Scientist: What is the target?

Colleague: A plasmid stabilization system protein from Alphaproteobacteria, possibly just one domain of it. The site combines a strand surface with neighboring helices, offering hydrophobic side chains among charged ones.

Scientist: Here is the target sequence: MTEERFEVELTQGAEDDLETIHVYLAEHRSAEAAESLLDAFLEKIHTLERYPDRGSIPKELETLGIREFRQVLLDPYRLIYRVIGSKVFILVIADGRRDMQALLERRLLAR

And here is the starting minibinder: SELERMHEDKLRQIRKVAREYFAVMKKVRETKDGKKRKELEEEADTVGKELFILIVQLGMIEIAMQ

Predicted structure:
């Protein structure tokens, strides 16, 4: 079948998420852990460029009848994204254990 | 522009609900009665889901602004 290529973009919020997580890992774990996160993120980008429909629908959104978003794991984080036309927009990168405080701090205190 | 106003309005909405979320979480931490604590935890979970939706909506406004 015809293979489609999607352009993956991050919202400003998702860029802030990734940067904050990277800084956290570098400061509290190791430079290697921070770099491993970036490597894993790039692998997810490559997968989304070809197979964006393989992500699951986030359960907390599905139970509310919201099915427009998908997620893939970036263990222990998840990437929340939406496909619009030939583009994939990553909106949120968050801890899969529902760390709402950290997510709110990134969104509200980041400017 | 209209998109910038929508973005500011969404942030204002998120701040309002976030204050509710943190207030409920404070009550959870202060409550020892198991039944009361569980009821508060369910309330916190409900507000937390609302916040998650609002954050996703903020991201959608950011997509439109690009």
């Amino acid at each position: 079948m015809t293979e489609e290529r999607f352009e993956v973009e991050l919202t400003q919020g998702a860029e802030d998420d990734l940067e904050t997580i990277h800084v956290y890992l570098a400061e509290h774990r190791s430079a290697e852990a921070a770099e491993s996160l970036l490597d894993a993120f790039l692998e997810k980008i490559h997968t989304l460029e070809r197979y964006p429909d393989r992500g699951s629908i986030p359960k907390e959104l599905e139970t509310l009848g919201i099915r427009e978003f998908r997620q893939v794991l970036l263990d222990p984080y998840r990437l929340i994204y939406r496909v619009i036309g030939s583009k994939v927009f990553i909106l949120v990168i968050a801890d899969g254990r529902r760390d709402m405080q950290a997510l709110l701090e990134r969104r509200l205190l980041a400017r | 522009s209209e998109l910038e106003r929508m973005h500011e309005d969404k942030l204002r909405q998120i701040r309002k609900v976030a204050r509710e979320y943190f207030a409920v979480m404070k009550k959870v931490r202060e409550t020892k009665d198991g039944k009361k604590r569980k009821e508060l935890e369910e309330e916190a979970d409900t507000v937390g889901k609302e916040l998650f939706i609002l954050i996703v909506q903020l991201g959608m406004i950011e997509i439109a602004m690009q």

Colleague: Its first helix lies against the target's Met100, Leu104 and Leu108, while its second reaches across to the strands. Every structure here is computed, and every statement about binding is inferred from those models without measurement. Each step is compared with the reference, the best design so far.

Scientist: What does the binder replacement L51F do?

Colleague: Predicted binding is reduced. Leu51 in the second helix rests against target Met100 and Leu104, and with phenylalanine the complex cannot be modelled confidently. The ring may be too bulky there, and leucine stays.

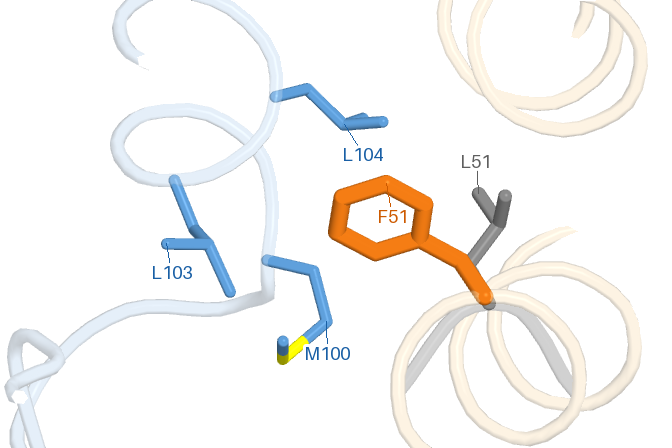
L51F near target Met100, Leu103 and Leu104, with the old side chain gray, the new one orange and target residues blue. Only one of the repeated predictions is pictured each time, with dashes for its possible hydrogen bonds; the text goes by what most predictions agree on, which may be fewer bonds.

Scientist: And E62D+Q66R?

Colleague: That variant is predicted to bind more weakly and is dropped. Glu62 hydrogen-bonds to the backbone of target Gly13, while Gln66, at the binder's tip, grazes target residues including Glu9. The variant has no reliable placement. Aspartate might be too short for that bond, but this step cannot separate the replacements.

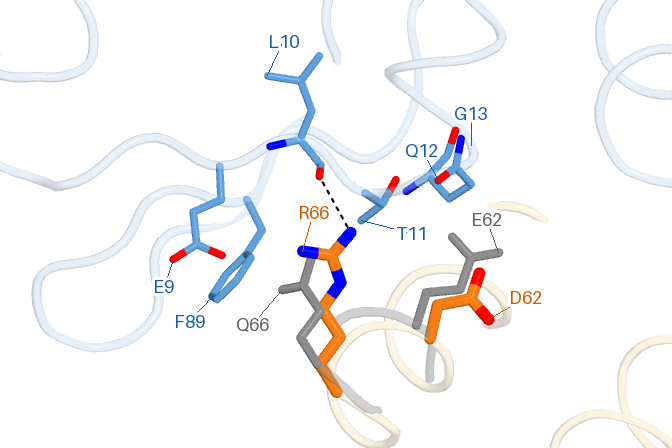
E62D+Q66R near target Glu9, Leu10, Thr11, Gly13 and Phe89.

Scientist: What about I63E?

Colleague: Predicted binding is essentially unchanged. Ile63 touches target Thr11, Phe89 and Leu91. Glutamate keeps Phe89, reaches Ile84 and forms a salt bridge with target Arg82, while binder Phe52 loses target Leu61. The charge pair plausibly offsets lost hydrophobic contact. The starting design remains the reference.

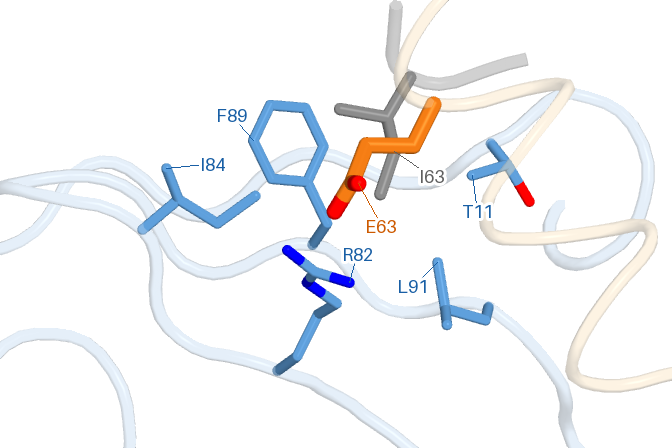
I63E near target Thr11, Arg82, Ile84, Phe89 and Leu91.

Scientist: How does R15L+Y21F fare?

Colleague: It is predicted to bind more weakly, so neither is kept. In the first helix, Arg15 leans on target Leu108 and Tyr21 on target Met100. Both replacements remove polar groups, but with no dependable model of the complex, I cannot say which matters.

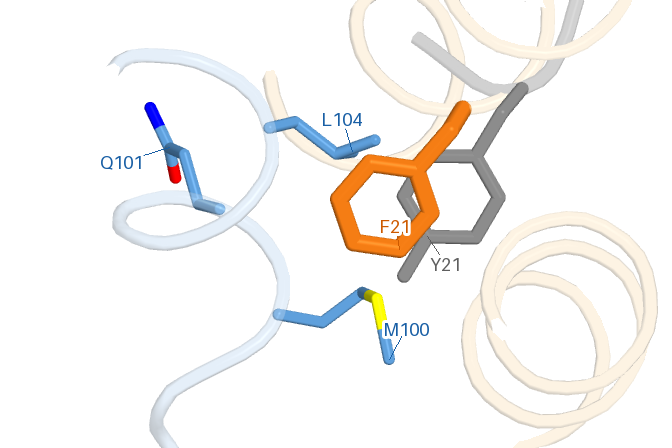
Y21F near target Met100, Gln101 and Leu104.

Scientist: What happens with T46S+L51I?

Colleague: Predicted binding is improved, and this becomes the reference. Position 46 makes no consistent target contact before or after. Ile51 meets target Met100 and Leu104 as leucine does. Elsewhere, binder Tyr21 gains target Gln101, Phe52 gains Met100, and Ile55 gains Val92. The helices may settle more snugly, though neither replacement can take the credit alone.

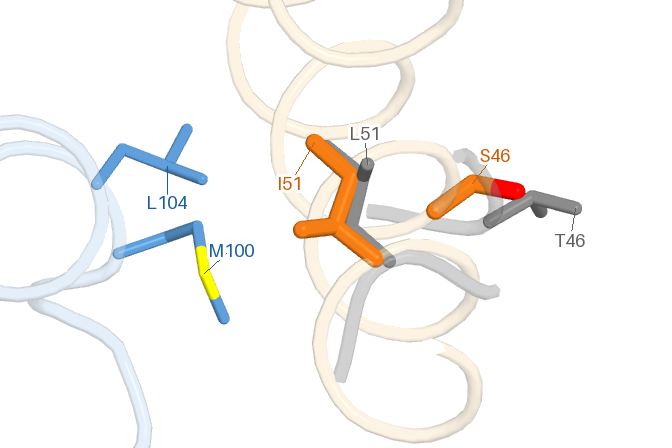
T46S+L51I, with target Met100 and Leu104.

Scientist: And G48R?

Colleague: Predicted binding is reduced, so glycine stays. Gly48 in the second helix just brushes target Met100, and the arginine variant finds no convincing position. A long, charged side chain may lack room there.

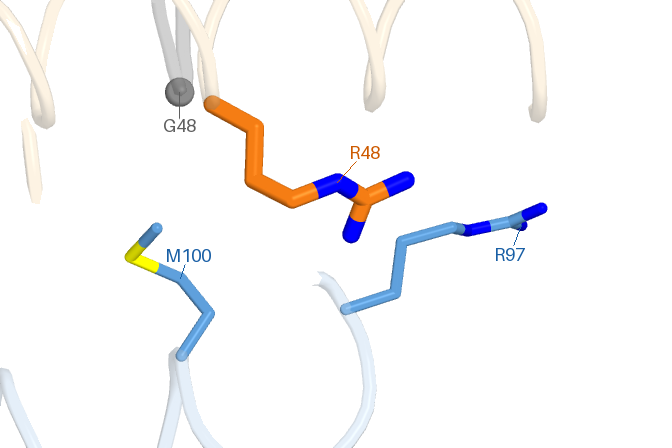
G48R near target Arg97 and Met100.

Scientist: What does Q66R do by itself?

Colleague: It leaves predicted binding about the same and is not carried forward. In this reference, Gln66 contacts target Phe89 and hydrogen-bonds to the backbone of target Leu10. Arginine preserves both and adds a salt bridge to target Glu9, perhaps worth little at an exposed chain end. This casts suspicion on E62D in the earlier pair, although the reference differs.

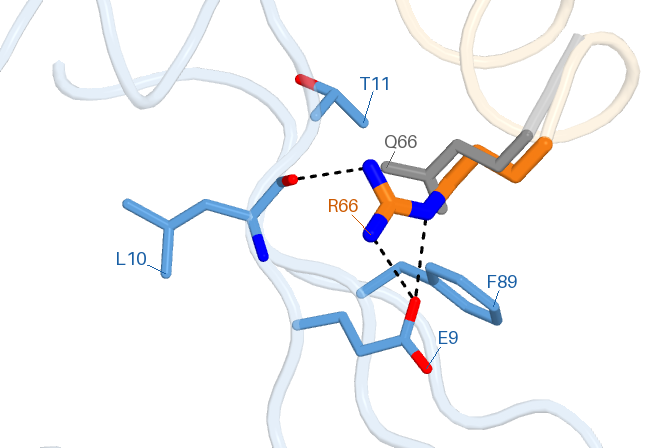
Q66R near target Glu9, Leu10, Thr11 and Phe89.

Scientist: What about M60Y?

Colleague: The variant is predicted to bind far more weakly. Met60 in the second helix lies against target Phe69, and tyrosine yields no trustworthy complex. Flexible methionine may fit where a rigid ring cannot, and it stays.

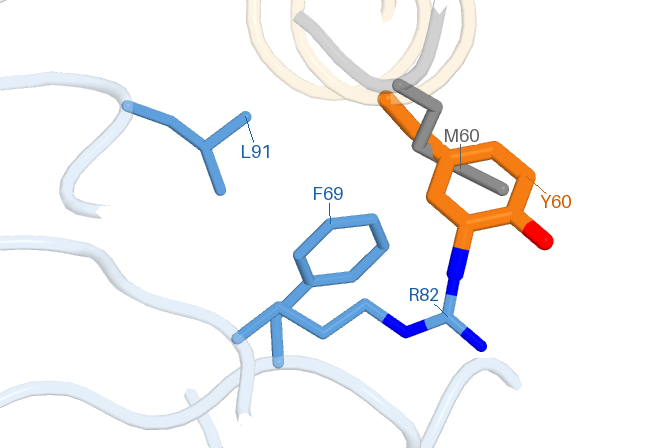
M60Y near target Phe69, Arg82 and Leu91.

Scientist: And F22N?

Colleague: Predicted binding is reduced, and the reference stands. Phe22 in the first helix covers target Gln101 and Leu104, whereas asparagine only skims Gln101. Binder Phe52 also loses target Met100, although binder Met60 gains target Arg82. The small amide probably cannot replace the ring's surface.

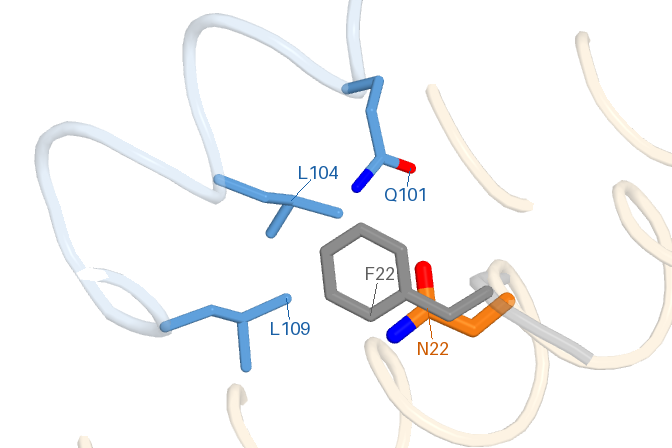
F22N near target Gln101, Leu104 and Leu109.

Scientist: How does L58F fare?

Colleague: Predicted binding is sharply reduced, so it is discarded. Leu58 in the second helix hardly reaches target Arg107, yet phenylalanine leaves the binder's placement uncertain. So slight a contact does not explain the loss.

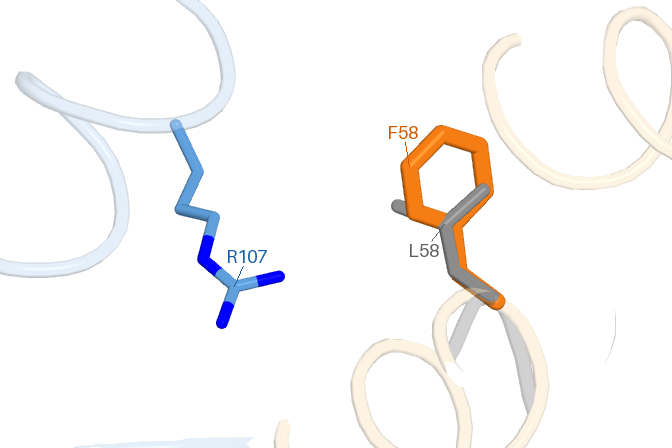
L58F near target Arg107.

Scientist: What happens with I63R?

Colleague: It is predicted to bind much more weakly, and isoleucine stays. Ile63 here meets target Thr11 and Phe89, while arginine gives no reliable arrangement. Since glutamate is tolerated in the starting design and pairs with target Arg82, repulsion between positive charges is a plausible cause.

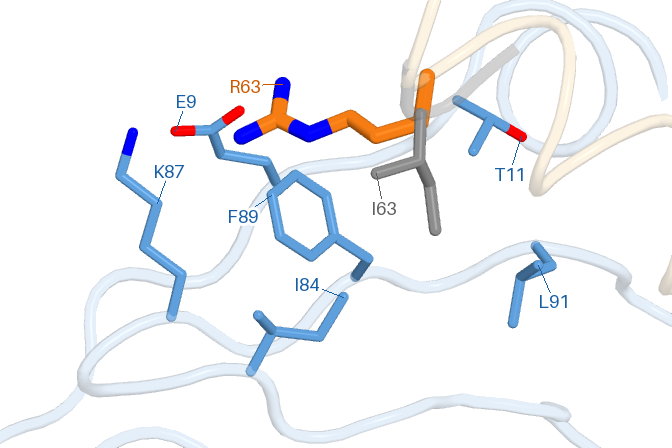
I63R laid onto the earlier design's pose, near target Glu9, Thr11, Ile84, Lys87, Phe89 and Leu91.

Scientist: And F22L?

Colleague: Predicted binding is reduced, so this is set aside. The ring's contacts with target Gln101 and Leu104 give way to an uncertain model. Taken with asparagine, this suggests that position 22 needs size or flatness as well as hydrophobicity.

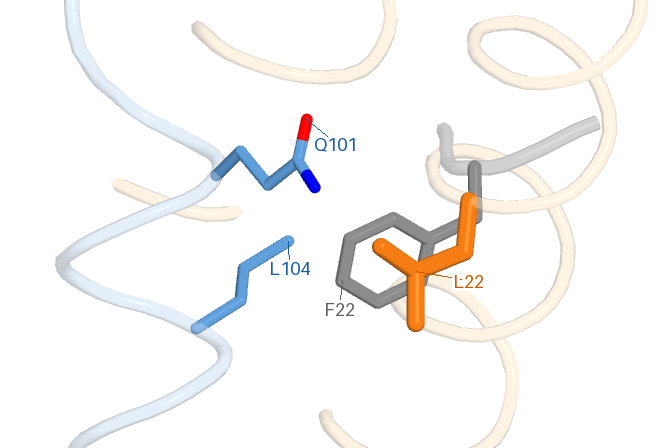
F22L near target Gln101 and Leu104.

Scientist: What about F52L?

Colleague: That one is predicted to bind more weakly. Phe52 in the second helix spans target Glu60, Leu61, Arg78, Ile80 and Met100, and leucine retains only Glu60 and Ile80. Despite gains elsewhere, binder Ile55 loses target Val92 and binder Glu62 loses its hydrogen bond to target Thr11. Leucine seems to underfill the space, and phenylalanine stays.

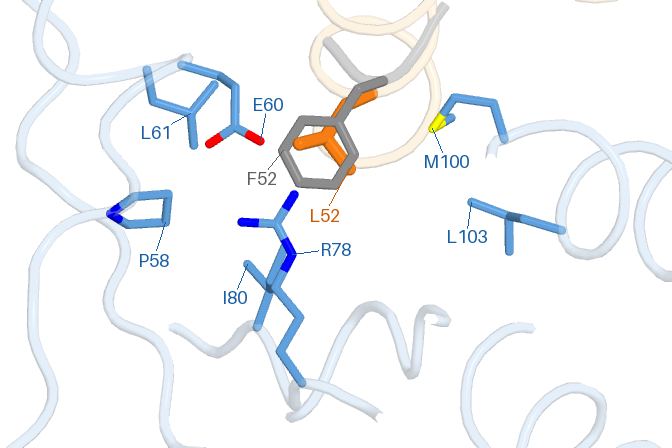
F52L near target Glu60, Leu61, Arg78, Ile80 and Met100.

Scientist: What does F22Y do?

Colleague: The design is predicted to bind far more tightly and becomes the reference. Tyrosine touches target Gln101 and Leu104, just as phenylalanine does. It preserves the ring that asparagine and leucine lack, and its hydroxyl may suit a partly polar edge. No new hydrogen bond appears, however, so the contacts leave the size of the gain unexplained.

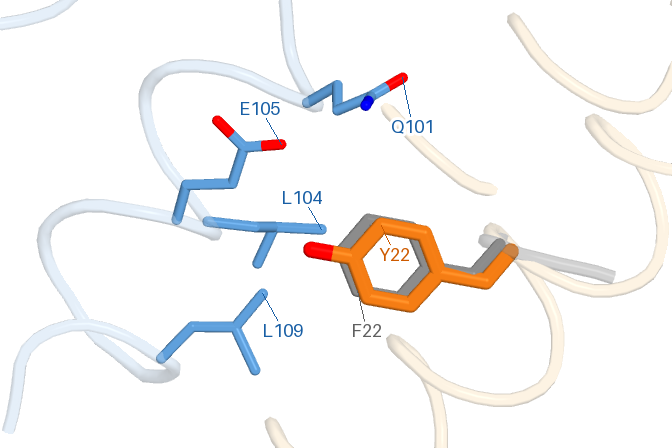
F22Y near target Gln101, Leu104, Glu105 and Leu109.

Scientist: And L58Y?

Colleague: Predicted binding is reduced, and leucine stays. Tyrosine, like leucine, makes only glancing contact with target Arg107, though binder Ile63 gains target Leu91. Both rings tried at 58 are unfavorable, for reasons the contacts do not reveal.

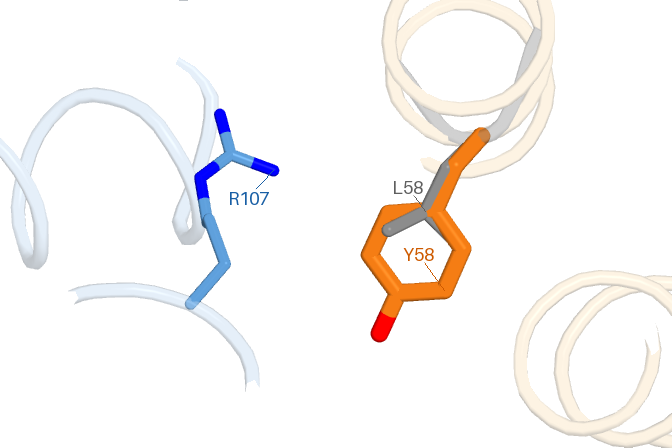
L58Y near target Arg107.

Scientist: How does I55F fare?

Colleague: It is predicted to bind more tightly and is kept. Ile55 in the second helix contacts target Val92 and Leu103. Phenylalanine gives up Val92 but spans Leu103, Leu104 and Arg107. Binder Lys49 also gains a hydrogen bond to target Thr63, binder Phe52 reaches target Pro58, and binder Met60 reaches target Leu91. The broader ring probably covers the target helix better.

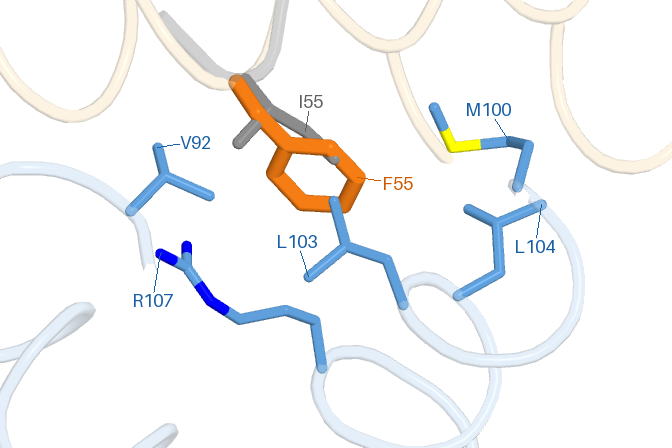
I55F near target Val92, Met100, Leu103, Leu104 and Arg107.

Scientist: Which design is best overall?

Colleague: The one carrying F22Y+T46S+L51I+I55F, which has a confidently modelled interface and is predicted to bind far more tightly than the start. Its sequence is: SELERMHEDKLRQIRKVAREYYAVMKKVRETKDGKKRKELEEEADSVGKEIFILFVQLGMIEIAMQ

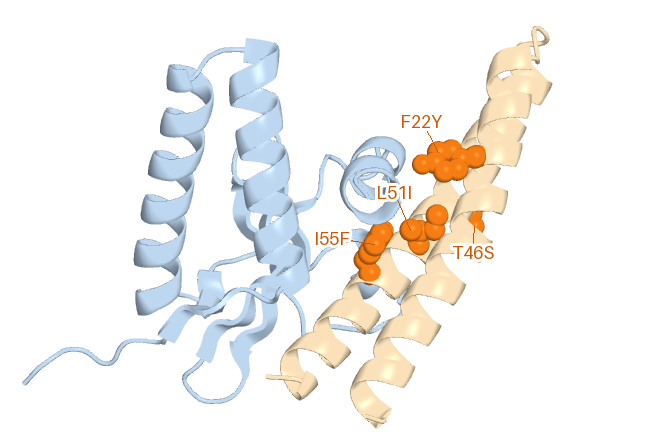
The final complex, with the target pale blue, the binder pale orange and side chains that differ from the start as orange spheres.

Scientist: So what does this target want from a binder?

Colleague: The predictions favor aromatic side chains at selected binder positions: tyrosine at 22 over target Leu104, phenylalanine at 52 against target Leu61 and Ile80, and phenylalanine at 55 along target Leu103, Leu104 and Arg107. They favor an aliphatic residue at 51, with isoleucine supported only alongside Ser46, and flexible methionine at 60 against target Phe69.

Around that core, the best model keeps binder Arg15 and Tyr21 on the target helix, pairs binder Asp45 with target Arg98, and uses binder Lys49, Glu62 and Gln66 for hydrogen bonds. Binder position 63 accepts isoleucine or glutamate. The predictions argue against arginine at 48 or 63, the rings tried at 51, 58 and 60, and smaller side chains at 22 or 52.